User: An exposed phenylalanine sits on a loop in this site, beside a patch of valine and isoleucine side chains. The target is a pentapeptide repeat-containing protein from Dolichospermum flosaquae, possibly just one domain of it, and the binder is a 67-residue minibinder.

Target sequence: MDLTQVNISGLNLARFNLTGANLFVANLKQADLTGAKLIVAKLIVAKLTGADLTGAKLTEADLTGAKLIVANLTEAVLAGANLTEAVLTRANLTRANLRGAYRFKPDWTEVLLTEVLLTEADLEGAILKGATMPDGSIHN

Starting binder: MSKRVRRLLIAVYFEFEEYRREHGIPPPPDVPDVDPRDLSDEELLEDVKKFARYLGFDAEEVIENIQ

In silico complex, binder last:
Amino acid sequence: MDLTQVNISGLNLARFNLTGANLFVANLKQADLTGAKLIVAKLIVAKLTGADLTGAKLTEADLTGAKLIVANLTEAVLAGANLTEAVLTRANLTRANLRGAYRFKPDWTEVLLTEVLLTEADLEGAILKGATMPDGSIHN
Amino acid sequence: MSKRVRRLLIAVYFEFEEYRREHGIPPPPDVPDVDPRDLSDEELLEDVKKFARYLGFDAEEVIENIQ
Repeated sequence: MDLTQVNISGLNLARFNLTGANLFVANLKQADLTGAKLIVAKLIVAKLTGADLTGAKLTEADLTGAKLIVANLTEAVLAGANLTEAVLTRANLTRANLRGAYRFKPDWTEVLLTEVLLTEADLEGAILKGATMPDGSIHN
Repeated sequence: MSKRVRRLLIAVYFEFEEYRREHGIPPPPDVPDVDPRDLSDEELLEDVKKFARYLGFDAEEVIENIQ
């Protein structure tokens, strides 16, 4: 589904199935995306400022450079999501599901004792200042 | 230009290449067929803008979203 550069800001998209949608450069500011399926969606440099993504499924979504400033990601599923260069300033990640059943290959590693989904998301260069982390803490 | 902005310009360049191929659009005639990672900051910015316009994207909006 090609939704590149669409302006759907403020729209009610709750529980919409946007799996695999191309939302490159899209404007989703303040959209209601609660419970939406965004599995493997392309959100490269999309504007998601103030969007409500509560419980949204973002498994393996590409959020490279996406602006998620003050977005609500409470209980969102971000397993395998690419957050490289994403702007998450003051985003709420409370209870975001970064704890997928994820095994490091294969052999043996002590990290299998830990749900490390946040560290397995591509957070390189992400801006997290003021974000509420999955454990409820505020990132510096 | 910041490293973040440069990396995003490169990512967007490659997304434009993928977009044009998926839609059967030929390469832009005024954007050289070179690896964008080898361009100067100024050349990269200009070529991303040209590529955006060629594909029907609003170049100024693309840059605003990057910044």

How does the binder sit on this surface?

Reply: Its first helix lies across the target's loops, from Glu85 past that phenylalanine, Phe24, to Asp2. Its third helix and the loop before it meet the target's Gln5, Val25, Val45 and Lys47. The structures and outcomes here all come from computer predictions of the interface, with no laboratory measurement behind them. Each round tests a substitution against the best design so far.

User: What happens with Arg7His, in the binder's first helix?

Reply: It ranks higher and is carried forward. The arginine forms a salt bridge with the target's Glu85. Histidine hydrogen-bonds to that glutamate and to the backbone of the target's Lys105, while its ring rests against Glu85, Lys105, Pro106 and Trp108. A snug fit at this edge of the site seems to be worth more than the charge pair.

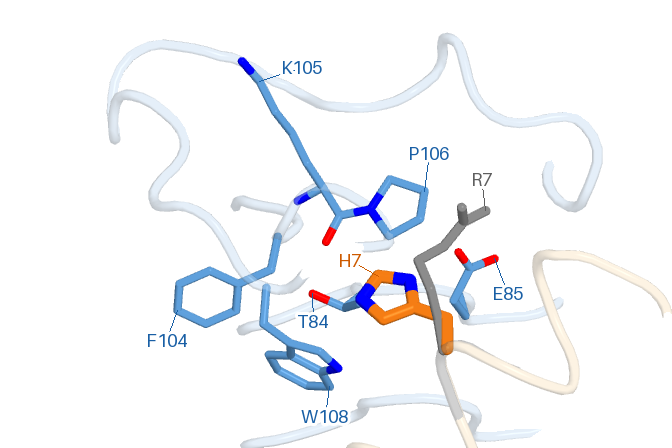
Arg7His with the old binder laid onto the new pose, showing the old side chain in gray, the new one in orange and target residues including Glu85, Lys105, Pro106 and Trp108 in blue. Here and below, any dashes link polar atoms that lie close in one sampled model; the discussion ignores those that don't recur across predictions.

User: And Leu8Met, next door?

Reply: That ranks far lower. Both side chains touch the target's Thr64, Gly65 and Glu85, and the variant even adds a salt bridge from binder Glu61 to target Lys47, so the contacts do not explain the drop. Possibly branched leucine fits this spot better than a flexible, unbranched methionine.

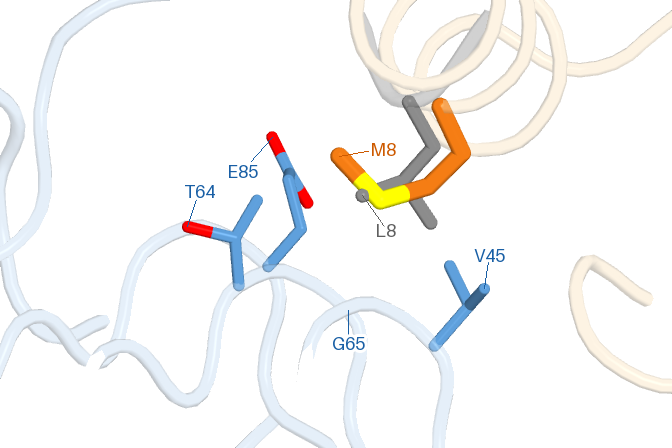
Leu8Met beside the target's Thr64, Gly65 and Glu85.

User: How does Arg4Lys, near the start of that helix, compare?

Reply: Lysine ranks lower. It still lies against the target's Glu85 but loses arginine's hydrogen bond to that residue's backbone. Binder Asn65 also loses its bond to the backbone of target Val25. Since the charge is unchanged, arginine's longer reach and broad hydrogen-bonding tip probably matter.

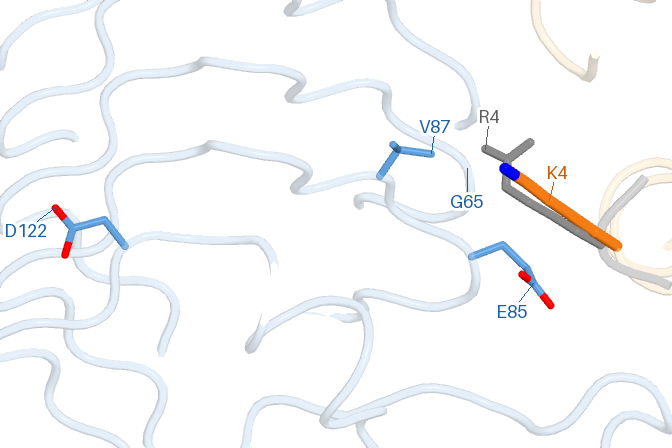
Arg4Lys with the target's Gly65, Glu85 and Val87.

User: What about His23Glu, at the other end of the helix?

Reply: The ranking holds about level, so histidine stays. Its hydrogen bond to the target's Asp2 gives way to two negative charges close together. Elsewhere, binder Glu61 gains contact with target Val25, and binder Gly56 loses a backbone bond to target Gln5. The tolerance for a like charge suggests that this end of the helix contributes little.

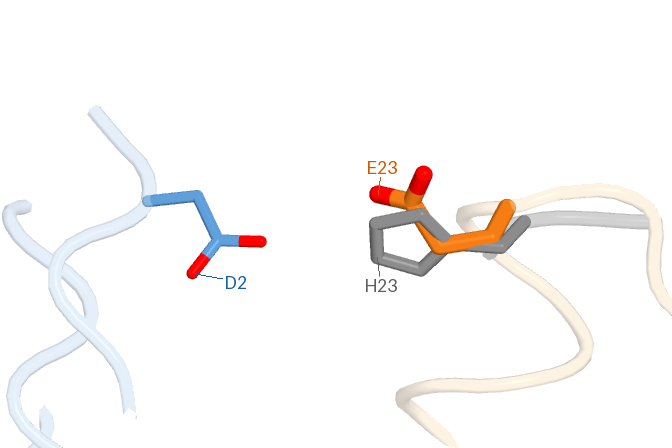
His23Glu next to the target's Asp2.

User: What does Gln67Asn do at the binder's C-terminus?

Reply: It ranks about the same and is not kept. Glutamine only grazes the target's Lys67, whereas asparagine bonds to it through the binder's backbone. A chain end is often mobile, which may make such a bond worth little.

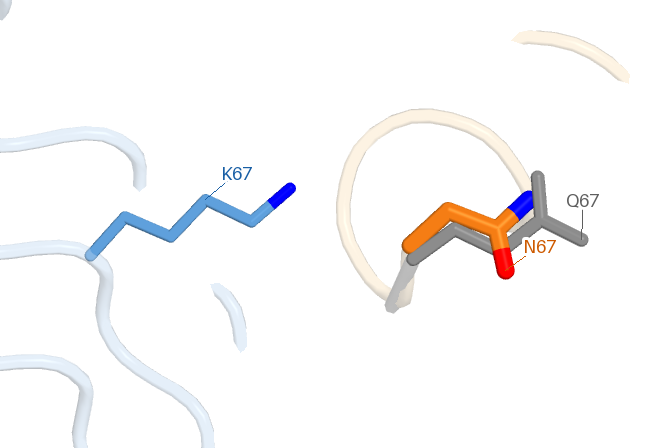
Gln67Asn near the target's Lys67.

User: How does Glu61Leu fare, in the third helix?

Reply: This one ranks higher and joins His7 in the best design so far. Glutamate scarcely reaches the target's Gln5 and Val25, while leucine settles against Val25. A nonpolar side chain can cover a valine without the cost of pulling a charge out of water. That likely outweighs the loss of a backbone bond from binder Glu64 to target Lys67.

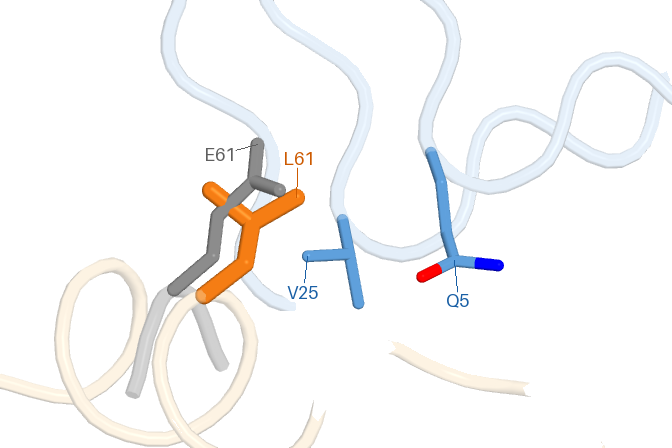
Glu61Leu with the target's Gln5 and Val25.

User: Back in the first helix, what comes of Phe14Tyr?

Reply: There is no real change in rank, and phenylalanine remains. It merely brushes the target's Trp108, and tyrosine makes no consistent contact with the target, so the added hydroxyl appears to find no partner.

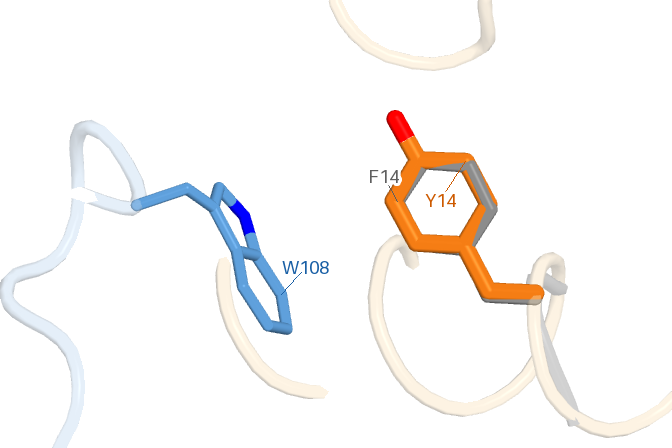
Phe14Tyr near the target's Trp108.

User: And Val12Ala, in the middle of that helix?

Reply: Alanine ranks about level with valine, which is retained. Valine touches the target's Phe24 and Val45, and alanine keeps only Phe24. Binder Ala11 also slips off target Trp108. Other binder residues may compensate: Leu8 reaches the target's Val45, and Glu15 gains a hydrogen bond to its Asn22 and closer contact with its Lys42.

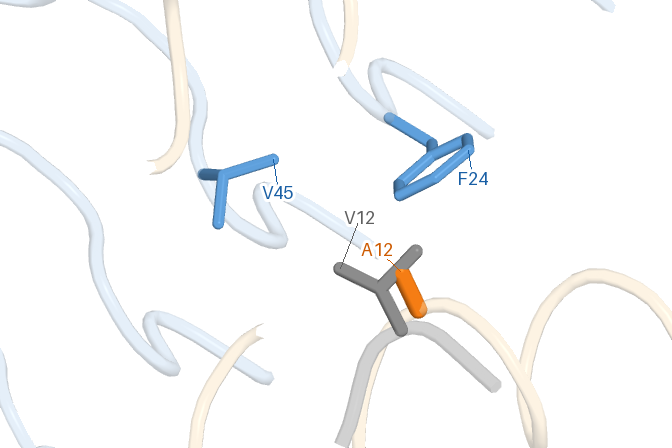
Val12Ala with the target's Phe24 and Val45.

User: What is the outcome for Leu8Ala?

Reply: It ranks far lower. Leucine covers the target's Thr64, Gly65 and Glu85, but alanine has no lasting contact with the target. The surroundings shift too: binder Arg4 comes near the like charge of target Lys67, and binder Tyr19 loses a hydrogen bond to target Asp2. Glycine has no side chain, so it plausibly leaves a hollow that leucine fills and alanine cannot.

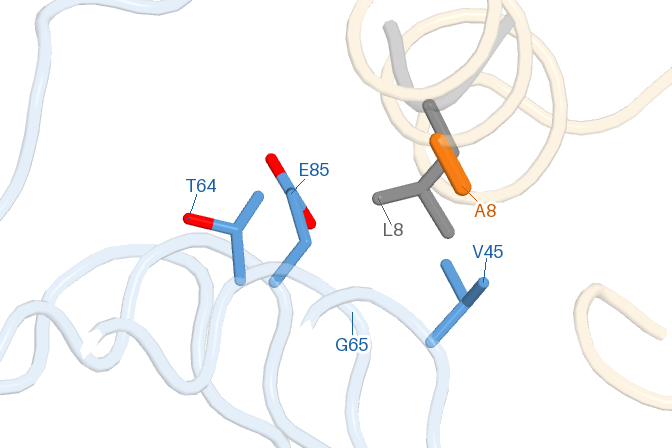
Leu8Ala with the target's Val45, Thr64, Gly65 and Glu85.

User: What about Glu64Asp, in the binder's third helix?

Reply: The two rank alike, and glutamate stays. Either acid forms a salt bridge with the target's Lys47, whose flexible side chain can presumably adjust to a shorter partner.

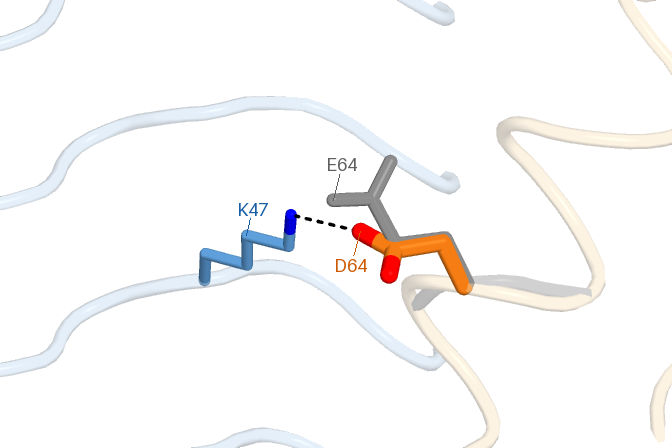
Glu64Asp and the target's Lys47.

User: How does His7Met do?

Reply: It ranks about the same, so His7 is kept. Methionine gives up the hydrogen bonds to the target's Glu85 and Lys105, yet still touches both, along with Pro106 and Trp108, and adds Phe104. Meanwhile, binder Ala11 leaves target Trp108 and binder Glu15 gains contact with target Lys42. Histidine and methionine both fill this corner, which suggests that their shared packing is the advantage over arginine.

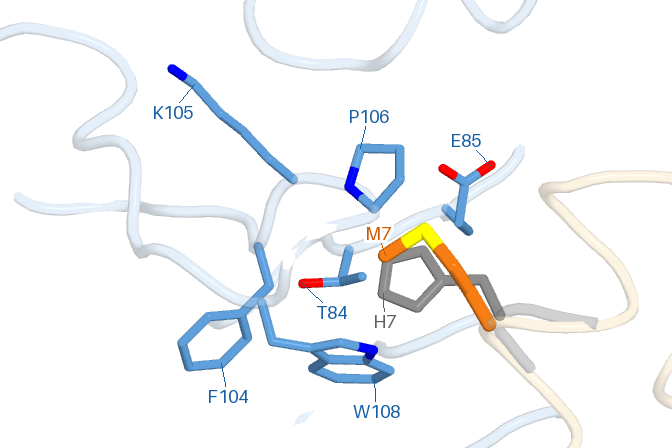
His7Met among the target's Glu85, Phe104, Lys105, Pro106 and Trp108.

User: And Asp58Ala, in the loop before the third helix?

Reply: Here the design ranks lower. Both residues bond to the target's Gln5 through their own backbone, and the only contact lost is a distant one, between binder Ala11 and target Trp108. That leaves the result largely unexplained. Aspartate often stabilizes the start of a helix, and it may do so here.

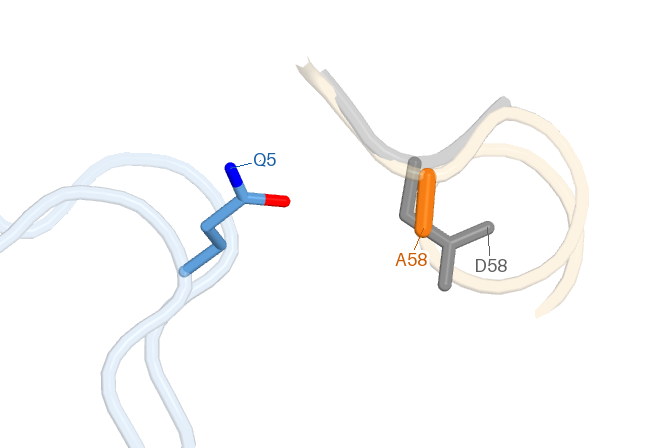
Asp58Ala beside the target's Gln5.

User: What happens with Glu15Tyr, in the first helix?

Reply: Tyrosine ranks higher and is carried forward with His7 and Leu61. Glutamate lies against the target's Phe24 and Ile44 and forms a salt bridge with its Lys42. Tyrosine keeps the nonpolar contacts and trades the salt bridge for a hydrogen bond to target Asn22. An aromatic ring with a polar tip probably suits this greasy patch and its polar rim better than an acid does.

The rest of the interface adjusts as well. Binder Leu61 now meets target Gln5 and binder Val62 meets target Phe24, while the binder's Val12, Tyr19 and Gly56 lose contacts with the target's Val45, Asp2 and Gln5, respectively.

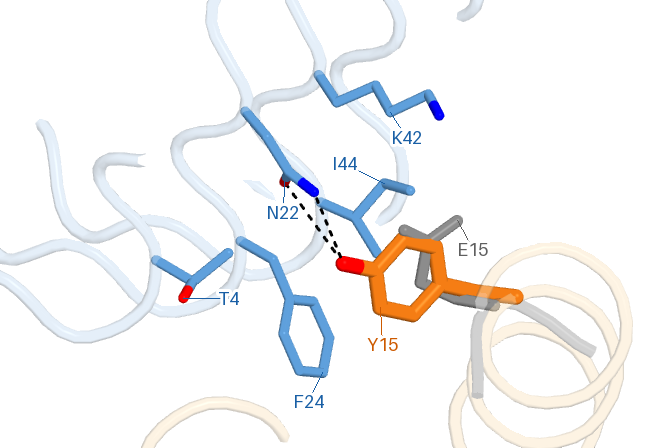
Glu15Tyr with the target's Asn22, Phe24, Lys42 and Ile44.

User: What of Arg37Lys, in the binder's long loop?

Reply: The rank hardly moves, and arginine remains. Both side chains lean on the target's Trp108, and either long, positively charged residue seems adequate beside that ring.

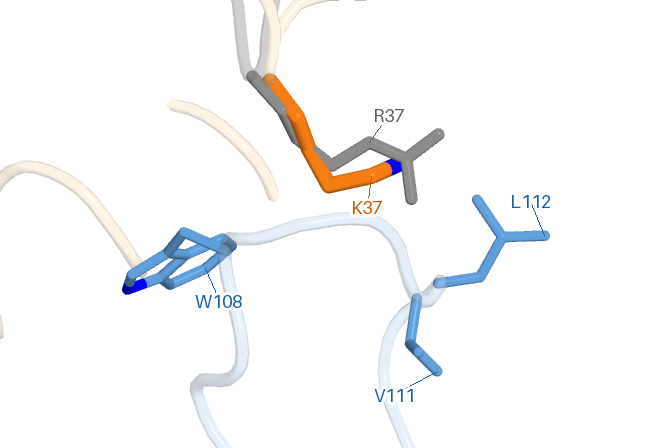
Arg37Lys with the target's Trp108, Val111 and Leu112.

User: And Asn65Thr, in the third helix?

Reply: That substitution ranks lower. Asparagine hydrogen-bonds to the backbone of the target's Val25 and Val45 while nestling against them and Lys47. Threonine keeps the packing and adds a backbone bond to target Lys67, but loses the bonds to the valines. The binder's Val62, Glu64 and Gln67 also lose contacts with the target's Val25, Lys47 and Lys67, respectively. Asparagine's amide apparently pins this helix in place in a way that the shorter threonine cannot.

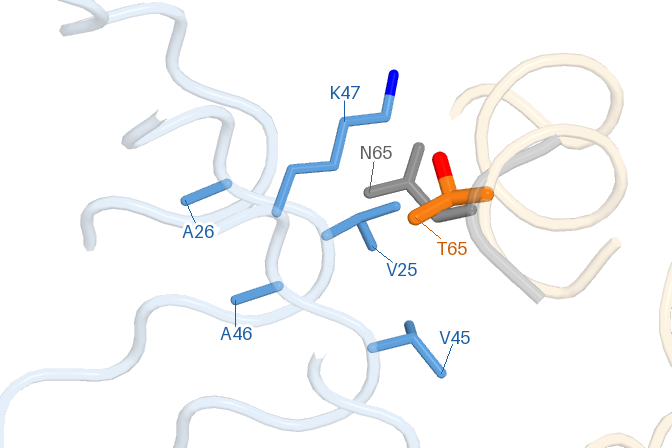
Asn65Thr with the target's Val25, Ala26, Val45, Ala46 and Lys47.

User: How does Ile10Ala turn out, in the first helix?

Reply: It ranks about even and is not adopted. Isoleucine rests against the target's Trp108, which alanine hardly reaches. The binder's His7, Ala11 and Arg37 also meet that ring, perhaps making this contact dispensable.

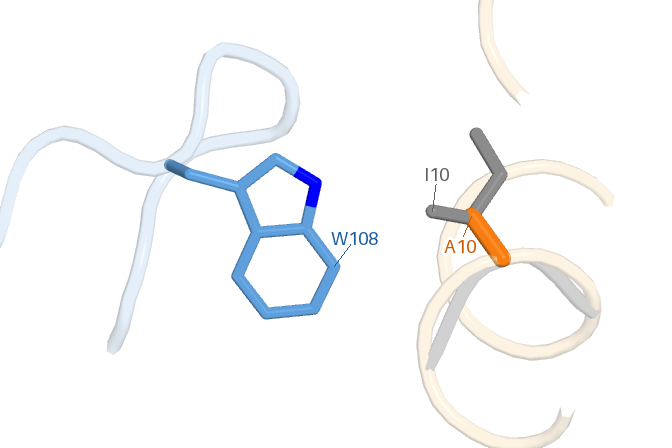
Ile10Ala beside the target's Trp108.

User: What about Leu8Phe?

Reply: Phenylalanine ranks far lower. The prediction cannot place this variant on the target with confidence, so there are no reliable contacts to compare with leucine's on the target's Thr64, Gly65 and Glu85. The ring may be too bulky. Taken with methionine and alanine, this suggests that the spot is selective for both size and shape.

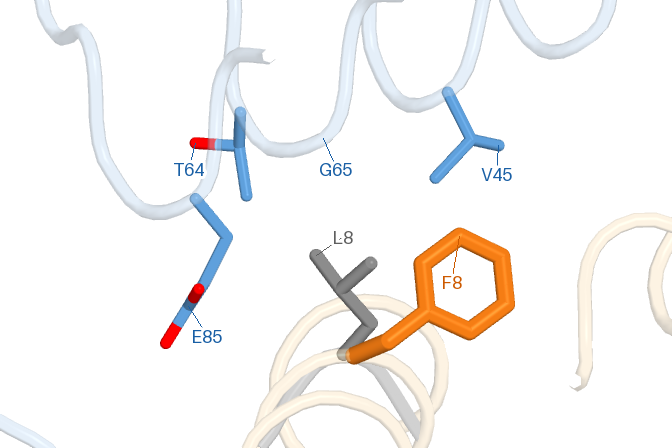
Leu8Phe laid onto the earlier design's pose, with the target's Val45, Thr64, Gly65 and Glu85.

User: What does Ala11Arg do, a turn further along?

Reply: It leaves the ranking essentially unchanged, and alanine stays. Alanine touches the target's Trp108, whereas arginine lies against the target's Thr64 and forms a salt bridge with its Asp62. The new contacts may simply offset the old one and the cost of ordering a long side chain.

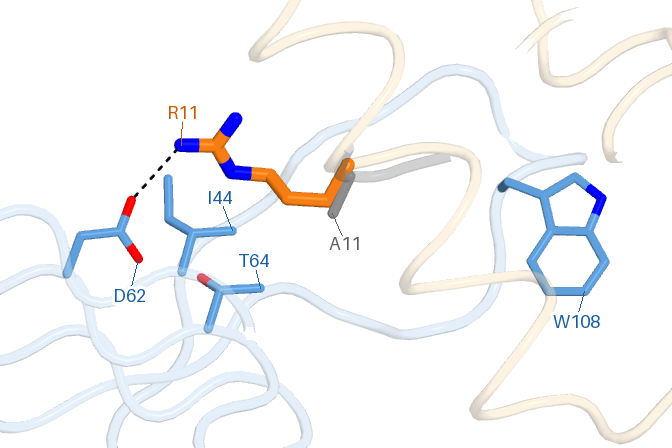
Ala11Arg with the target's Asp62, Thr64 and Trp108.

User: And Ile10Leu?

Reply: Leucine ranks on a par with isoleucine and is not kept. Both touch the target's Trp108. Since alanine also does about as well, the position seems to be permissive.

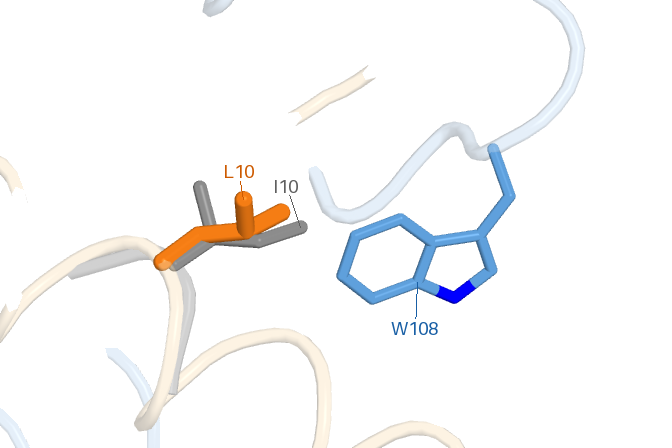
Ile10Leu beside the target's Trp108.

User: Which design is best overall?

Reply: The one carrying Arg7His + Glu15Tyr + Glu61Leu. It ranks far higher than the starting binder and its predicted interface is confident, though whether it really binds is unknown.

Final binder: MSKRVRHLLIAVYFYFEEYRREHGIPPPPDVPDVDPRDLSDEELLEDVKKFARYLGFDAELVIENIQ

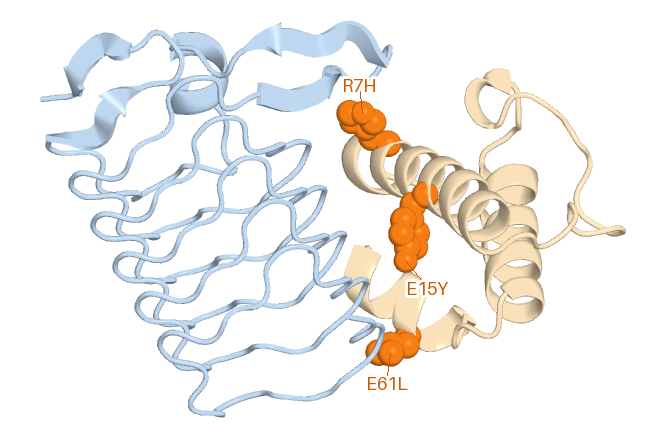
The whole final complex, with the target in pale blue, the binder in pale orange and the side chains that differ from the start as orange spheres.

User: So what does this target want from a binder?

Reply: The predictions favor close-fitting, uncharged side chains at several points along the site. Binder position 8 is the most demanding of those tested, with leucine preferred over the target's Thr64 and Gly65. Position 7 favors histidine or methionine against the target's Glu85, Lys105, Pro106 and Trp108. Position 15 favors tyrosine across the target's Phe24 and Ile44, and position 61 favors leucine near its Gln5 and Val25. The binder's Phe16 and Phe57 also cover target Phe24, but their importance is untested.

Among polar residues, the predictions favor keeping the binder's Arg4 and Asn65, which hydrogen-bond to the target's backbone, and Asp58, for less clear reasons. Binder positions 10, 11, 12, 14, 23, 37, 64 and 67 tolerate the substitutions tried, and an extra salt bridge does not by itself lift the ranking. They argue against returning to the original charged residues at binder positions 7, 15 and 61, against shortening the side chains at 4, 58 and 65, and above all against replacing Leu8 with alanine, methionine or phenylalanine.